User: How can a small helical protein cover a greasy patch while accommodating the charged side chains around it? That is the problem at this site on a DUF86 domain-containing protein from the Patescibacteria group.

Target sequence: MSIPSFNPKKNYLVYITDIIEAIDLIDIYCKGVSEERFSQDIQLQDSVIRRFQIIGEAAGHIPDELRKEFPNIPWKKIVAQRNLIIHDYATVRSGEVWMVIQKDLPVLKPQLIVVKEYLQKQ

Starting minibinder, 63 residues: SLRSFYDADSPDEIAAIDVDELTPEDFSWFVLELLIALFAGGTRAEQDAYFSVYRRYRAKVDQ

Predicted starting complex, target first:
């Protein structure tokens, strides 16, 4: 019989922790930053986008079995696709990046912490 | 519904997600799916579909 999907080779705690740490770094990068300054600061935008890349890559490893333990979280099947090229930043508008930072990440992070605490107790 | 959000796989299915049924918590997980599509292997059509849903949700909730 197969082992539960949580096993050392998958190490889902590492992936969840990577997501949370990337969110925390974005908070640090944007501390005291106005929307206007963010829209004009390409280096800051690139730094945030790099954290978004880490979040997306780590989240792509979260398996269906973890979803069963948190049925209210709308997990997706992990689909391994190689995307060799970081998508063009011009299609990701700085205003939308800003909204994700301000509106969505603060709601997501507490939920990720619950998942992390569950995994730590396994 | 939350189940149909989970099961949307094609660009057309993604674009059809009904944002009126989503809580902010459900939507924060949708944003995670958007980031996966942008950075971990989504097609441009999927990315466009995810952004169309994101914009509809923001326009509705942030008013």
């Amino acid at each position: 019989m197969s082992i539960p999907s949580f096993n050392p080779k998958k190490n889902y705690l590492v992936y969840i922790t990577d997501i949370i740490e990337a969110i925390d770094l974005i908070d640090i990068y944007c501390k005291g930053v106005s929307e206007e300054r963010f829209s004009q600061d390409i280096q800051l935008q690139d730094s945030v986008i790099r954290r978004f890349q880490i979040i997306g890559e780590a989240a792509g490893h979260i398996p269906d079995e973890l979803r069963k333990e948190f049925p209210n979280i709308p997990w997706k099947k992990i689909v391994a696709q190689r995307n060799l090229i970081i998508h063009d930043y011009a299609t990701v508008r700085s205003g939308e990046v800003w909204m994700v930072i301000q509106k969505d990440l603060p709601v997501l992070k507490p939920q990720l912490i619950v998942v992390k605490e569950y995994l730590q107790k396994q | 519904s939350l189940r149909s959000f989970y099961d949307a796989d094609s660009p057309d299915e993604i674009a059809a997600i009904d944002v009126d049924e989503l809580t902010p918590e459900d939507f924060s997980w949708f944003v995670l799916e958007l980031l996966i599509a942008l950075f971990a292997g989504g097609t441009r059509a999927e990315q466009d579909a995810y952004f169309s849903v994101y914009r509809r949700y923001r326009a509705k909730v942030d008013q």

Expert: Burying nonpolar surface is generally favorable, but polar groups that lose their water need new partners. The binder's second helix lies across the target's hydrophobic surface, from Phe52 to Leu108. Its third helix meets the target's acidic Glu96 and Asp104, and its opening loop sits near target Pro74 and Lys76. All structures and binding effects here are computed and would need experiments to confirm them.

User: How does Y54W alter the way the binder recognises the target?

Expert: Predicted recognition is essentially unchanged. In the binder's third helix, Tyr54 rests against target Met99 and Val100 and hydrogen-bonds to Asp104 and the Val100 backbone. Tryptophan gives up that backbone bond but keeps the rest and reaches target Glu96, so it appears to be a fair substitute. The starting design remains the incumbent, the one each new change is made on.

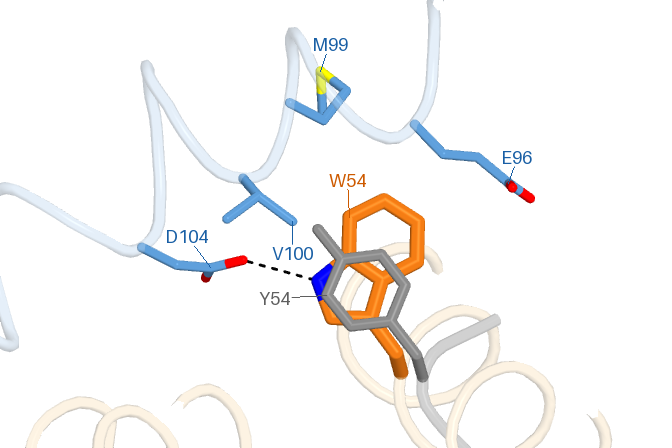
Y54W beside target Glu96, Met99, Val100 and Asp104, with the old side chain gray, the new one orange and target residues blue. These views use one predicted model apiece and draw its polar contacts as dashes; the description keeps to bonds found in a majority of the models.

User: Describe the change in predicted affinity resulting from W29D.

Expert: Predicted affinity falls sharply. Trp29, in the binder's second helix, spreads over target Ile73, Pro74, Trp75, Leu108 and Leu112 and hydrogen-bonds to Gln111. With aspartate, no reliable binding arrangement emerges. A small charged group probably cannot cover this nonpolar surface and is costly to bury. Tryptophan stays.

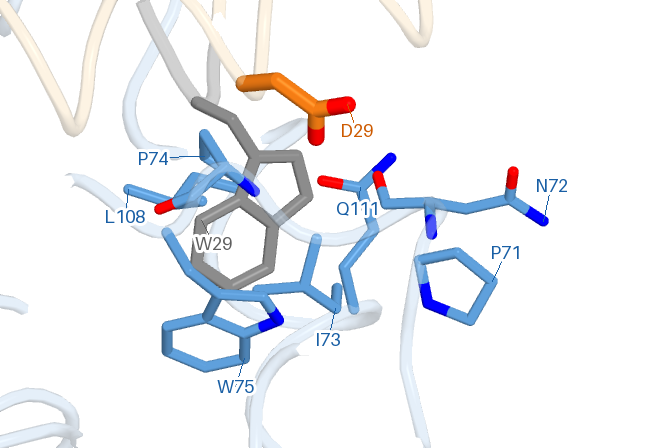
W29D among target Ile73, Pro74, Trp75, Leu108 and Gln111.

User: Can I order D62W without expecting to lose binding?

Expert: No, binding is predicted to drop. Asp62, at the end of the binder's third helix, only grazes target Lys103. Tryptophan reaches target Met99, while binder Tyr6 loses touch with target Ile73. Removing a negative charge near the lysine may matter, but the contacts do not clearly explain the loss. The change is discarded.

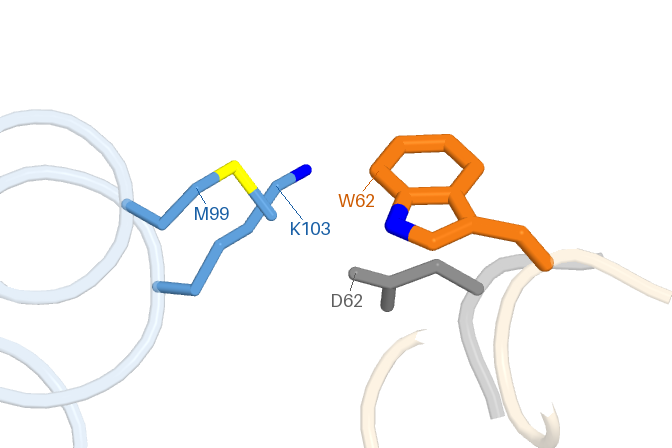
D62W near target Met99 and Lys103.

User: Judge the F39L variant: does predicted binding to the target drop?

Expert: Yes, it is predicted to drop steeply. The binder's Phe39, late in the second helix, sits against target Ile49, Phe52 and Gln53. The leucine variant cannot be placed with confidence, which suggests that this patch needs the reach and flat face of a ring as well as hydrophobicity. The incumbent keeps phenylalanine.

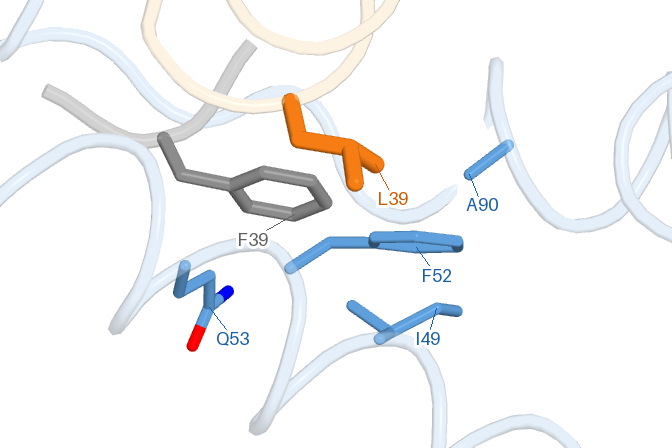
F39L with target Ile49, Phe52, Gln53 and Ala90.

User: What does I36M do to recognition of the target?

Expert: Modelled recognition stays about the same. Binder Ile36, in the second helix, lies over target Gly56, Ala59 and Gly60, and methionine covers the same residues. Such small residues leave a shallow surface that probably accepts several shapes. With no clear gain, isoleucine stays.

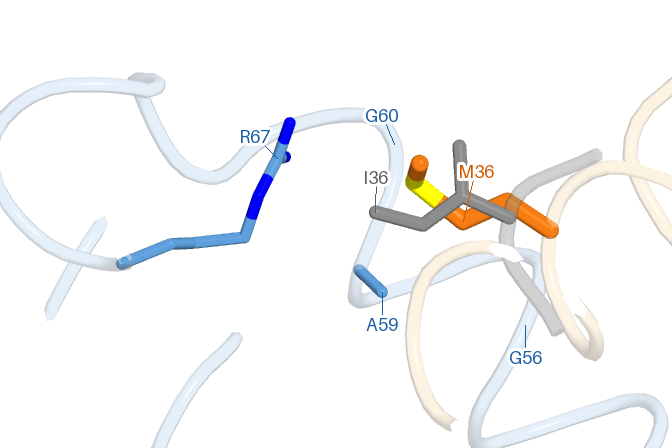
I36M with target Gly56, Ala59 and Gly60.

User: How does predicted affinity respond to L32F?

Expert: Predicted affinity falls a long way. Leu32, midway along the binder's second helix, nestles between target Ala59 and Leu108. Phenylalanine leaves the binding arrangement uncertain. It is also hydrophobic, so the likely trouble is a rigid ring too bulky for the space. The change is dropped.

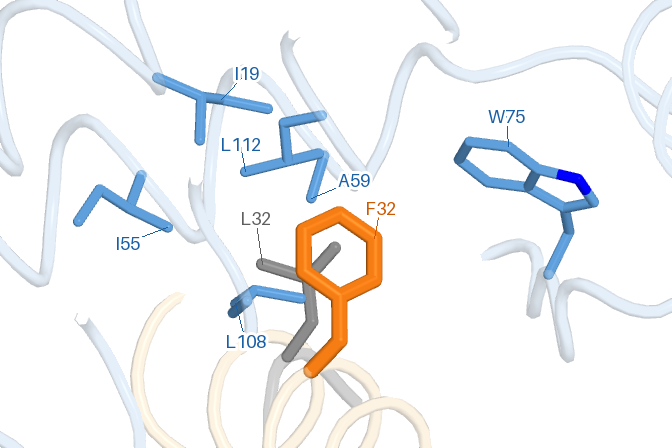
L32F among target Ile55, Ala59, Trp75 and Leu108.

User: Could I order L32K and expect to keep binding?

Expert: No, predicted binding drops severely, and no dependable complex emerges. Lysine would put a charge where leucine meets the target's nonpolar Ala59 and Leu108, presumably with nothing to compensate for its lost water. Leucine is retained.

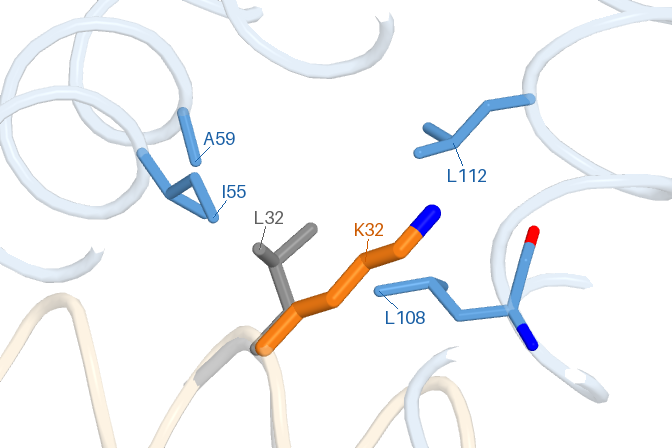
L32K laid onto the earlier design's pose, with target Ile55, Ala59, Leu108 and Leu112.

User: Judge Y54E: does modelled binding drop?

Expert: Yes, modelled binding drops heavily, and the binder's placement becomes doubtful. Glutamate lacks the ring that covers target Met99 and Val100, and it would confront target Asp104 with a like charge. Tyrosine and tryptophan both offer an aromatic face and a hydrogen-bond donor, which may be what this position needs. Tyrosine stays.

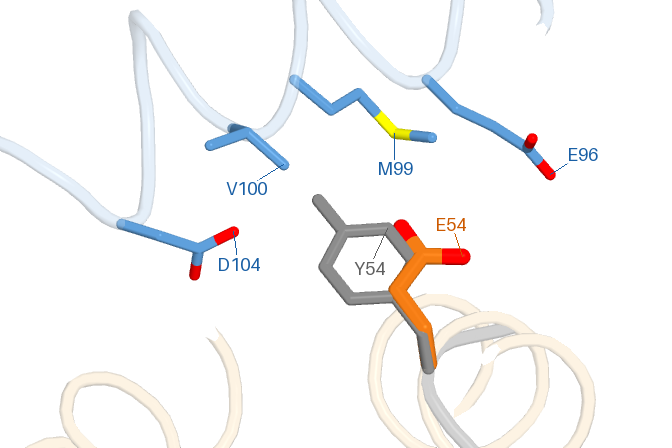
Y54E laid onto the earlier design's pose, with target Glu96, Met99, Val100 and Asp104.

User: How does V31Y alter recognition?

Expert: Predicted recognition becomes much worse. The binder's Val31, in the second helix, fits against target Val100 and Asp104. Tyrosine yields no trustworthy arrangement, plausibly because the two proteins approach too closely here to admit a large ring. The incumbent keeps valine.

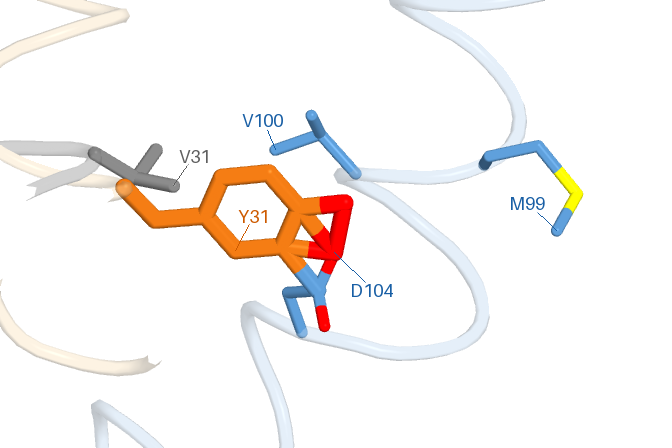
V31Y beside target Met99, Val100 and Asp104.

User: Describe what I36Y does to predicted affinity.

Expert: Predicted affinity holds steady. Like isoleucine, tyrosine covers target Gly56 and Gly60, but it trades Ala59 for Ala80 and hydrogen-bonds to that residue's backbone. Together with the methionine variant, this suggests a roomy position, and it shows that an added hydrogen bond need not bring a gain. The incumbent stands.

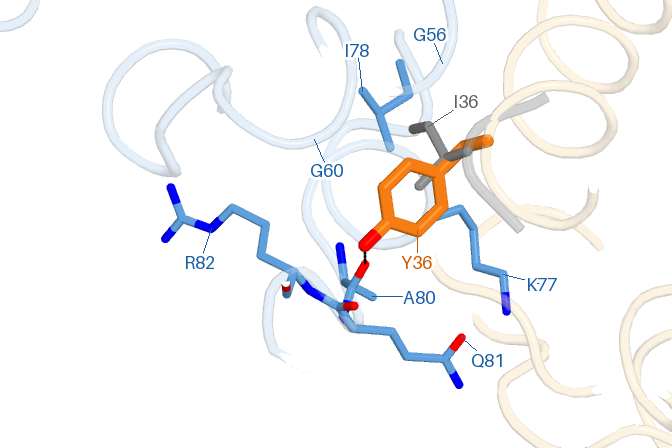
I36Y with target Gly56, Gly60, Ala80 and Gln81.

User: Is L32P safe to order, as far as predicted binding goes?

Expert: No, binding is expected to drop, though less than with phenylalanine or lysine. Again the complex is too uncertain to read. Proline probably fills less of the space between target Ala59 and Leu108, and it lacks the backbone hydrogen that a helix uses for bonding. Leucine stays.

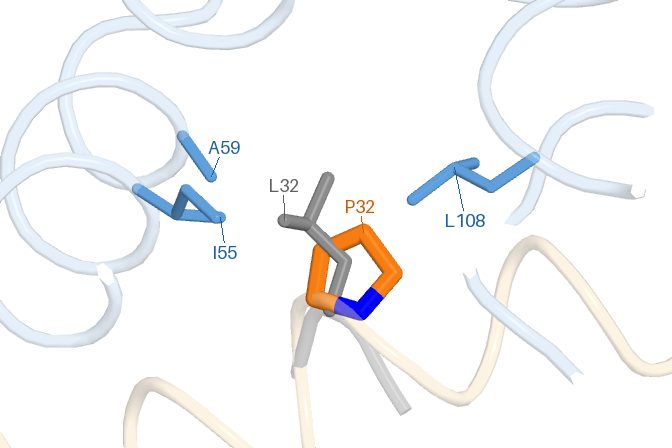
L32P near target Ile55, Ala59 and Leu108.

User: Judge the S28F variant: is binding predicted to drop?

Expert: Yes, the predicted drop is large. Binder Ser28, in the second helix, tucks against target Val107 and Leu108 and hydrogen-bonds to Gln111. With phenylalanine, no convincing fit appears. The ring cannot make that bond and probably crowds the target helix, despite its hydrophobic neighbours. Serine is kept.

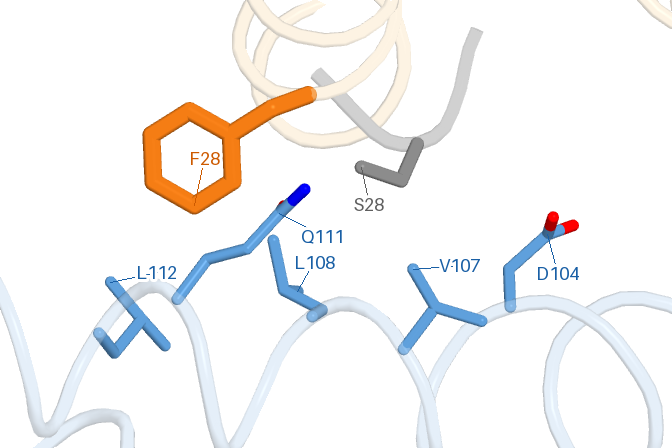
S28F beside target Val107, Leu108 and Gln111.

User: How does F5Y affect the way the binder recognises the target?

Expert: Recognition is predicted to be about the same. Phe5, in the binder's opening loop, leans on target Pro74, and tyrosine does likewise. Either ring suits proline's nonpolar face, and the extra hydroxyl finds no evident partner. The incumbent is unchanged.

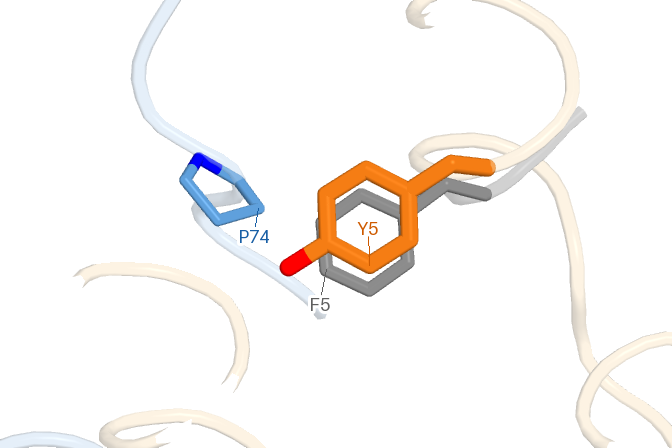
F5Y next to target Pro74.

User: What happens to predicted affinity with L38A?

Expert: Predicted affinity rises. Leu38, late in the binder's second helix, contacts target Val92, whereas alanine just brushes Ala90. Elsewhere, binder Ala40 now meets target Gly56 and binder Tyr54 settles against target Asp104, while binder Leu35 leaves target Ile55. The smaller side chain may let this design seat itself better. L38A enters the incumbent.

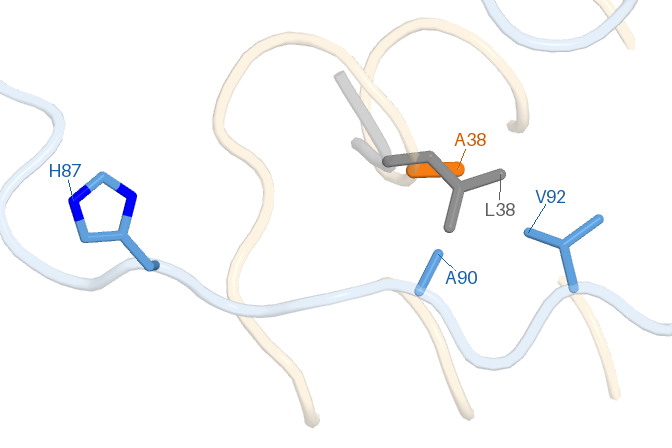
L38A with target His87, Ala90 and Val92.

User: Can I order F51L without a predicted loss of binding?

Expert: Yes, binding is expected to hold steady. In the incumbent's third helix, Phe51 contacts target Val92 and Glu96, while leucine contacts Thr91 and Val92. A medium-sized nonpolar side chain seems sufficient beside this target loop. It offers no advantage, so phenylalanine stays.

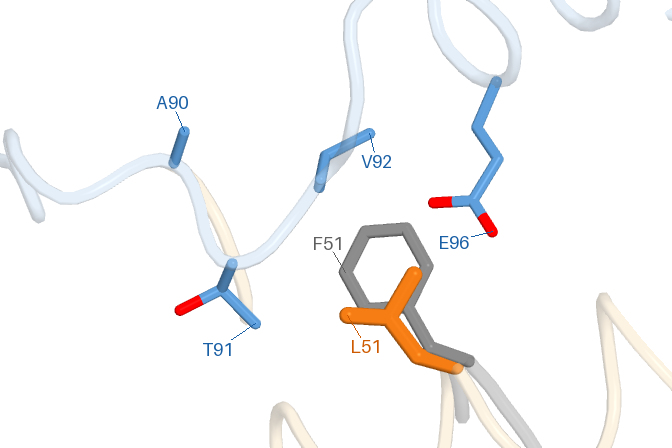
F51L beside target Thr91, Val92 and Glu96.

User: Judge E33G: does computed binding drop?

Expert: No, computed binding climbs. The incumbent's Glu33, in the second helix, lies against target Pro74 and Lys77. Glycine scarcely reaches that lysine, which now hydrogen-bonds to the backbone of binder Phe5. Glycine usually destabilises helices, but here removing the side chain may make room for the binder's loop to approach. E33G joins L38A in the incumbent.

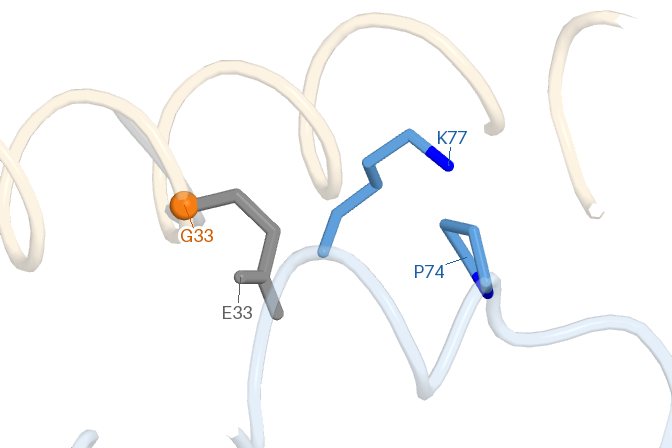
E33G near target Pro74 and Lys77.

User: How does Y6A alter recognition of the target?

Expert: Predicted recognition improves. In the incumbent's opening loop, Tyr6 lies along target Asn72, Ile73 and Pro74 and hydrogen-bonds to the Asn72 backbone. Alanine still touches Asn72 and makes a backbone-to-backbone hydrogen bond with target Lys76. Binder Phe5, Asp26 and Trp29 also gain contact with Asn72, although the bond from Phe5 to target Lys77 is lost. Removing the ring apparently lets the facing loops fit together differently. Y6A is carried forward with E33G and L38A.

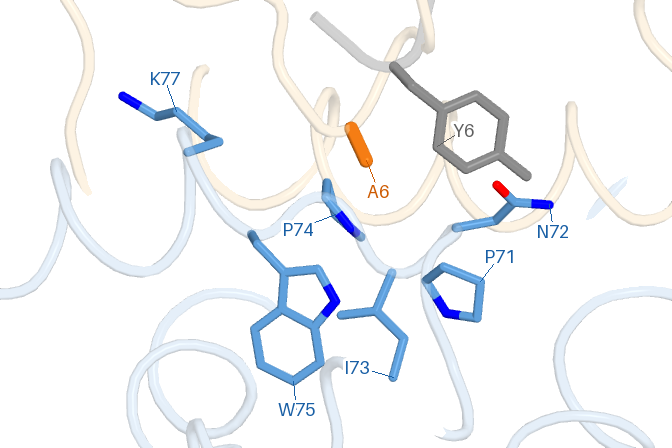
Y6A with target Asn72, Ile73, Pro74 and Lys77.

User: Describe the effect of F39V on predicted affinity.

Expert: Predicted affinity falls. Binder Phe39 now spans target Ile49, Phe52, Gln53 and Val92, but valine reaches only Phe52 and Gln53. The backbone of binder Gly41 also loses its hydrogen bond to target Lys77. As with leucine, a smaller aliphatic group seems unable to replace the ring, so phenylalanine remains.

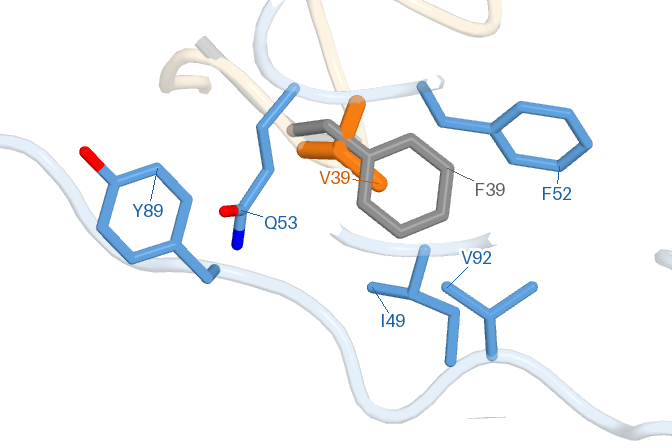
F39V among target Ile49, Phe52, Gln53 and Val92.

User: Can I order A38L and expect binding to be preserved?

Expert: Yes, predicted binding holds about level. Binder Ala38 now shares a backbone hydrogen bond with target Ala90, and leucine exchanges that bond for side-chain contact with the same residue. Alanine's earlier advantage therefore seems to depend on context, since it is no longer apparent with E33G and Y6A present. The incumbent keeps alanine.

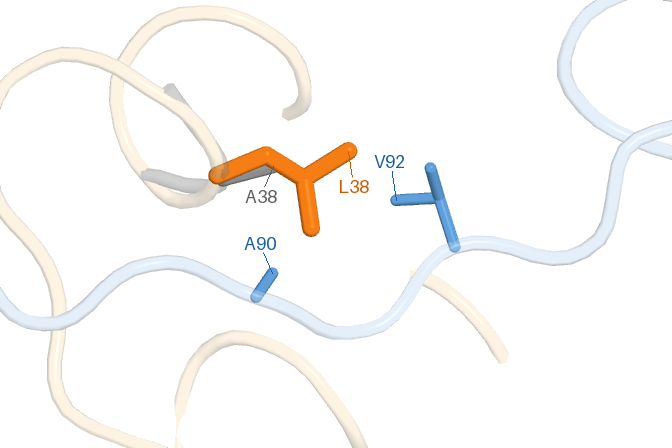
A38L beside target Ala90 and Val92.

User: Which design comes out best overall?

Expert: It is the one carrying Y6A, E33G and L38A. Its predicted binding is far better than the starting design's, and its interface is modelled with confidence.

Final sequence: SLRSFADADSPDEIAAIDVDELTPEDFSWFVLGLLIAAFAGGTRAEQDAYFSVYRRYRAKVDQ

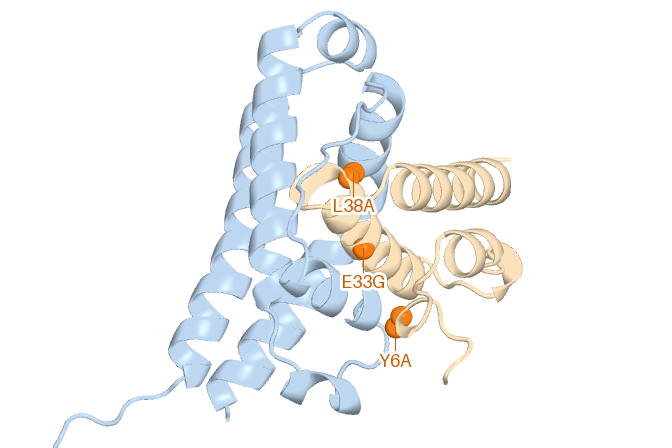
The whole final complex, with the target pale blue, the binder pale orange and the changes Y6A, E33G and L38A as orange spheres.

User: What does this target want from a binder?

Expert: The predictions favor a closely fitted second helix. Binder Trp29 supplies a broad ring for target Pro74 and Leu108, Leu32 fills the space beside target Ala59, and Phe39 supplies a ring for target Ile49 and Phe52. Binder positions 28 and 31 do well with compact serine and valine. In the third helix, position 54 favors an aromatic hydrogen-bond donor facing target Asp104. Binder Arg55 and Arg58 form modelled salt bridges with target Glu96 and Asp104, respectively, though no variant tests them.

Binder positions 5, 36 and 51 tolerate the hydrophobic or aromatic alternatives tried. The predicted gains come from smaller side chains at 6, 33 and, depending on context, 38, probably because they let neighbouring residues and backbone meet the target. The predictions argue against charge at binder positions 29, 32 or 54, large rings at 28, 31 or 32, proline at 32, a smaller side chain at 39, and tryptophan in place of Asp62.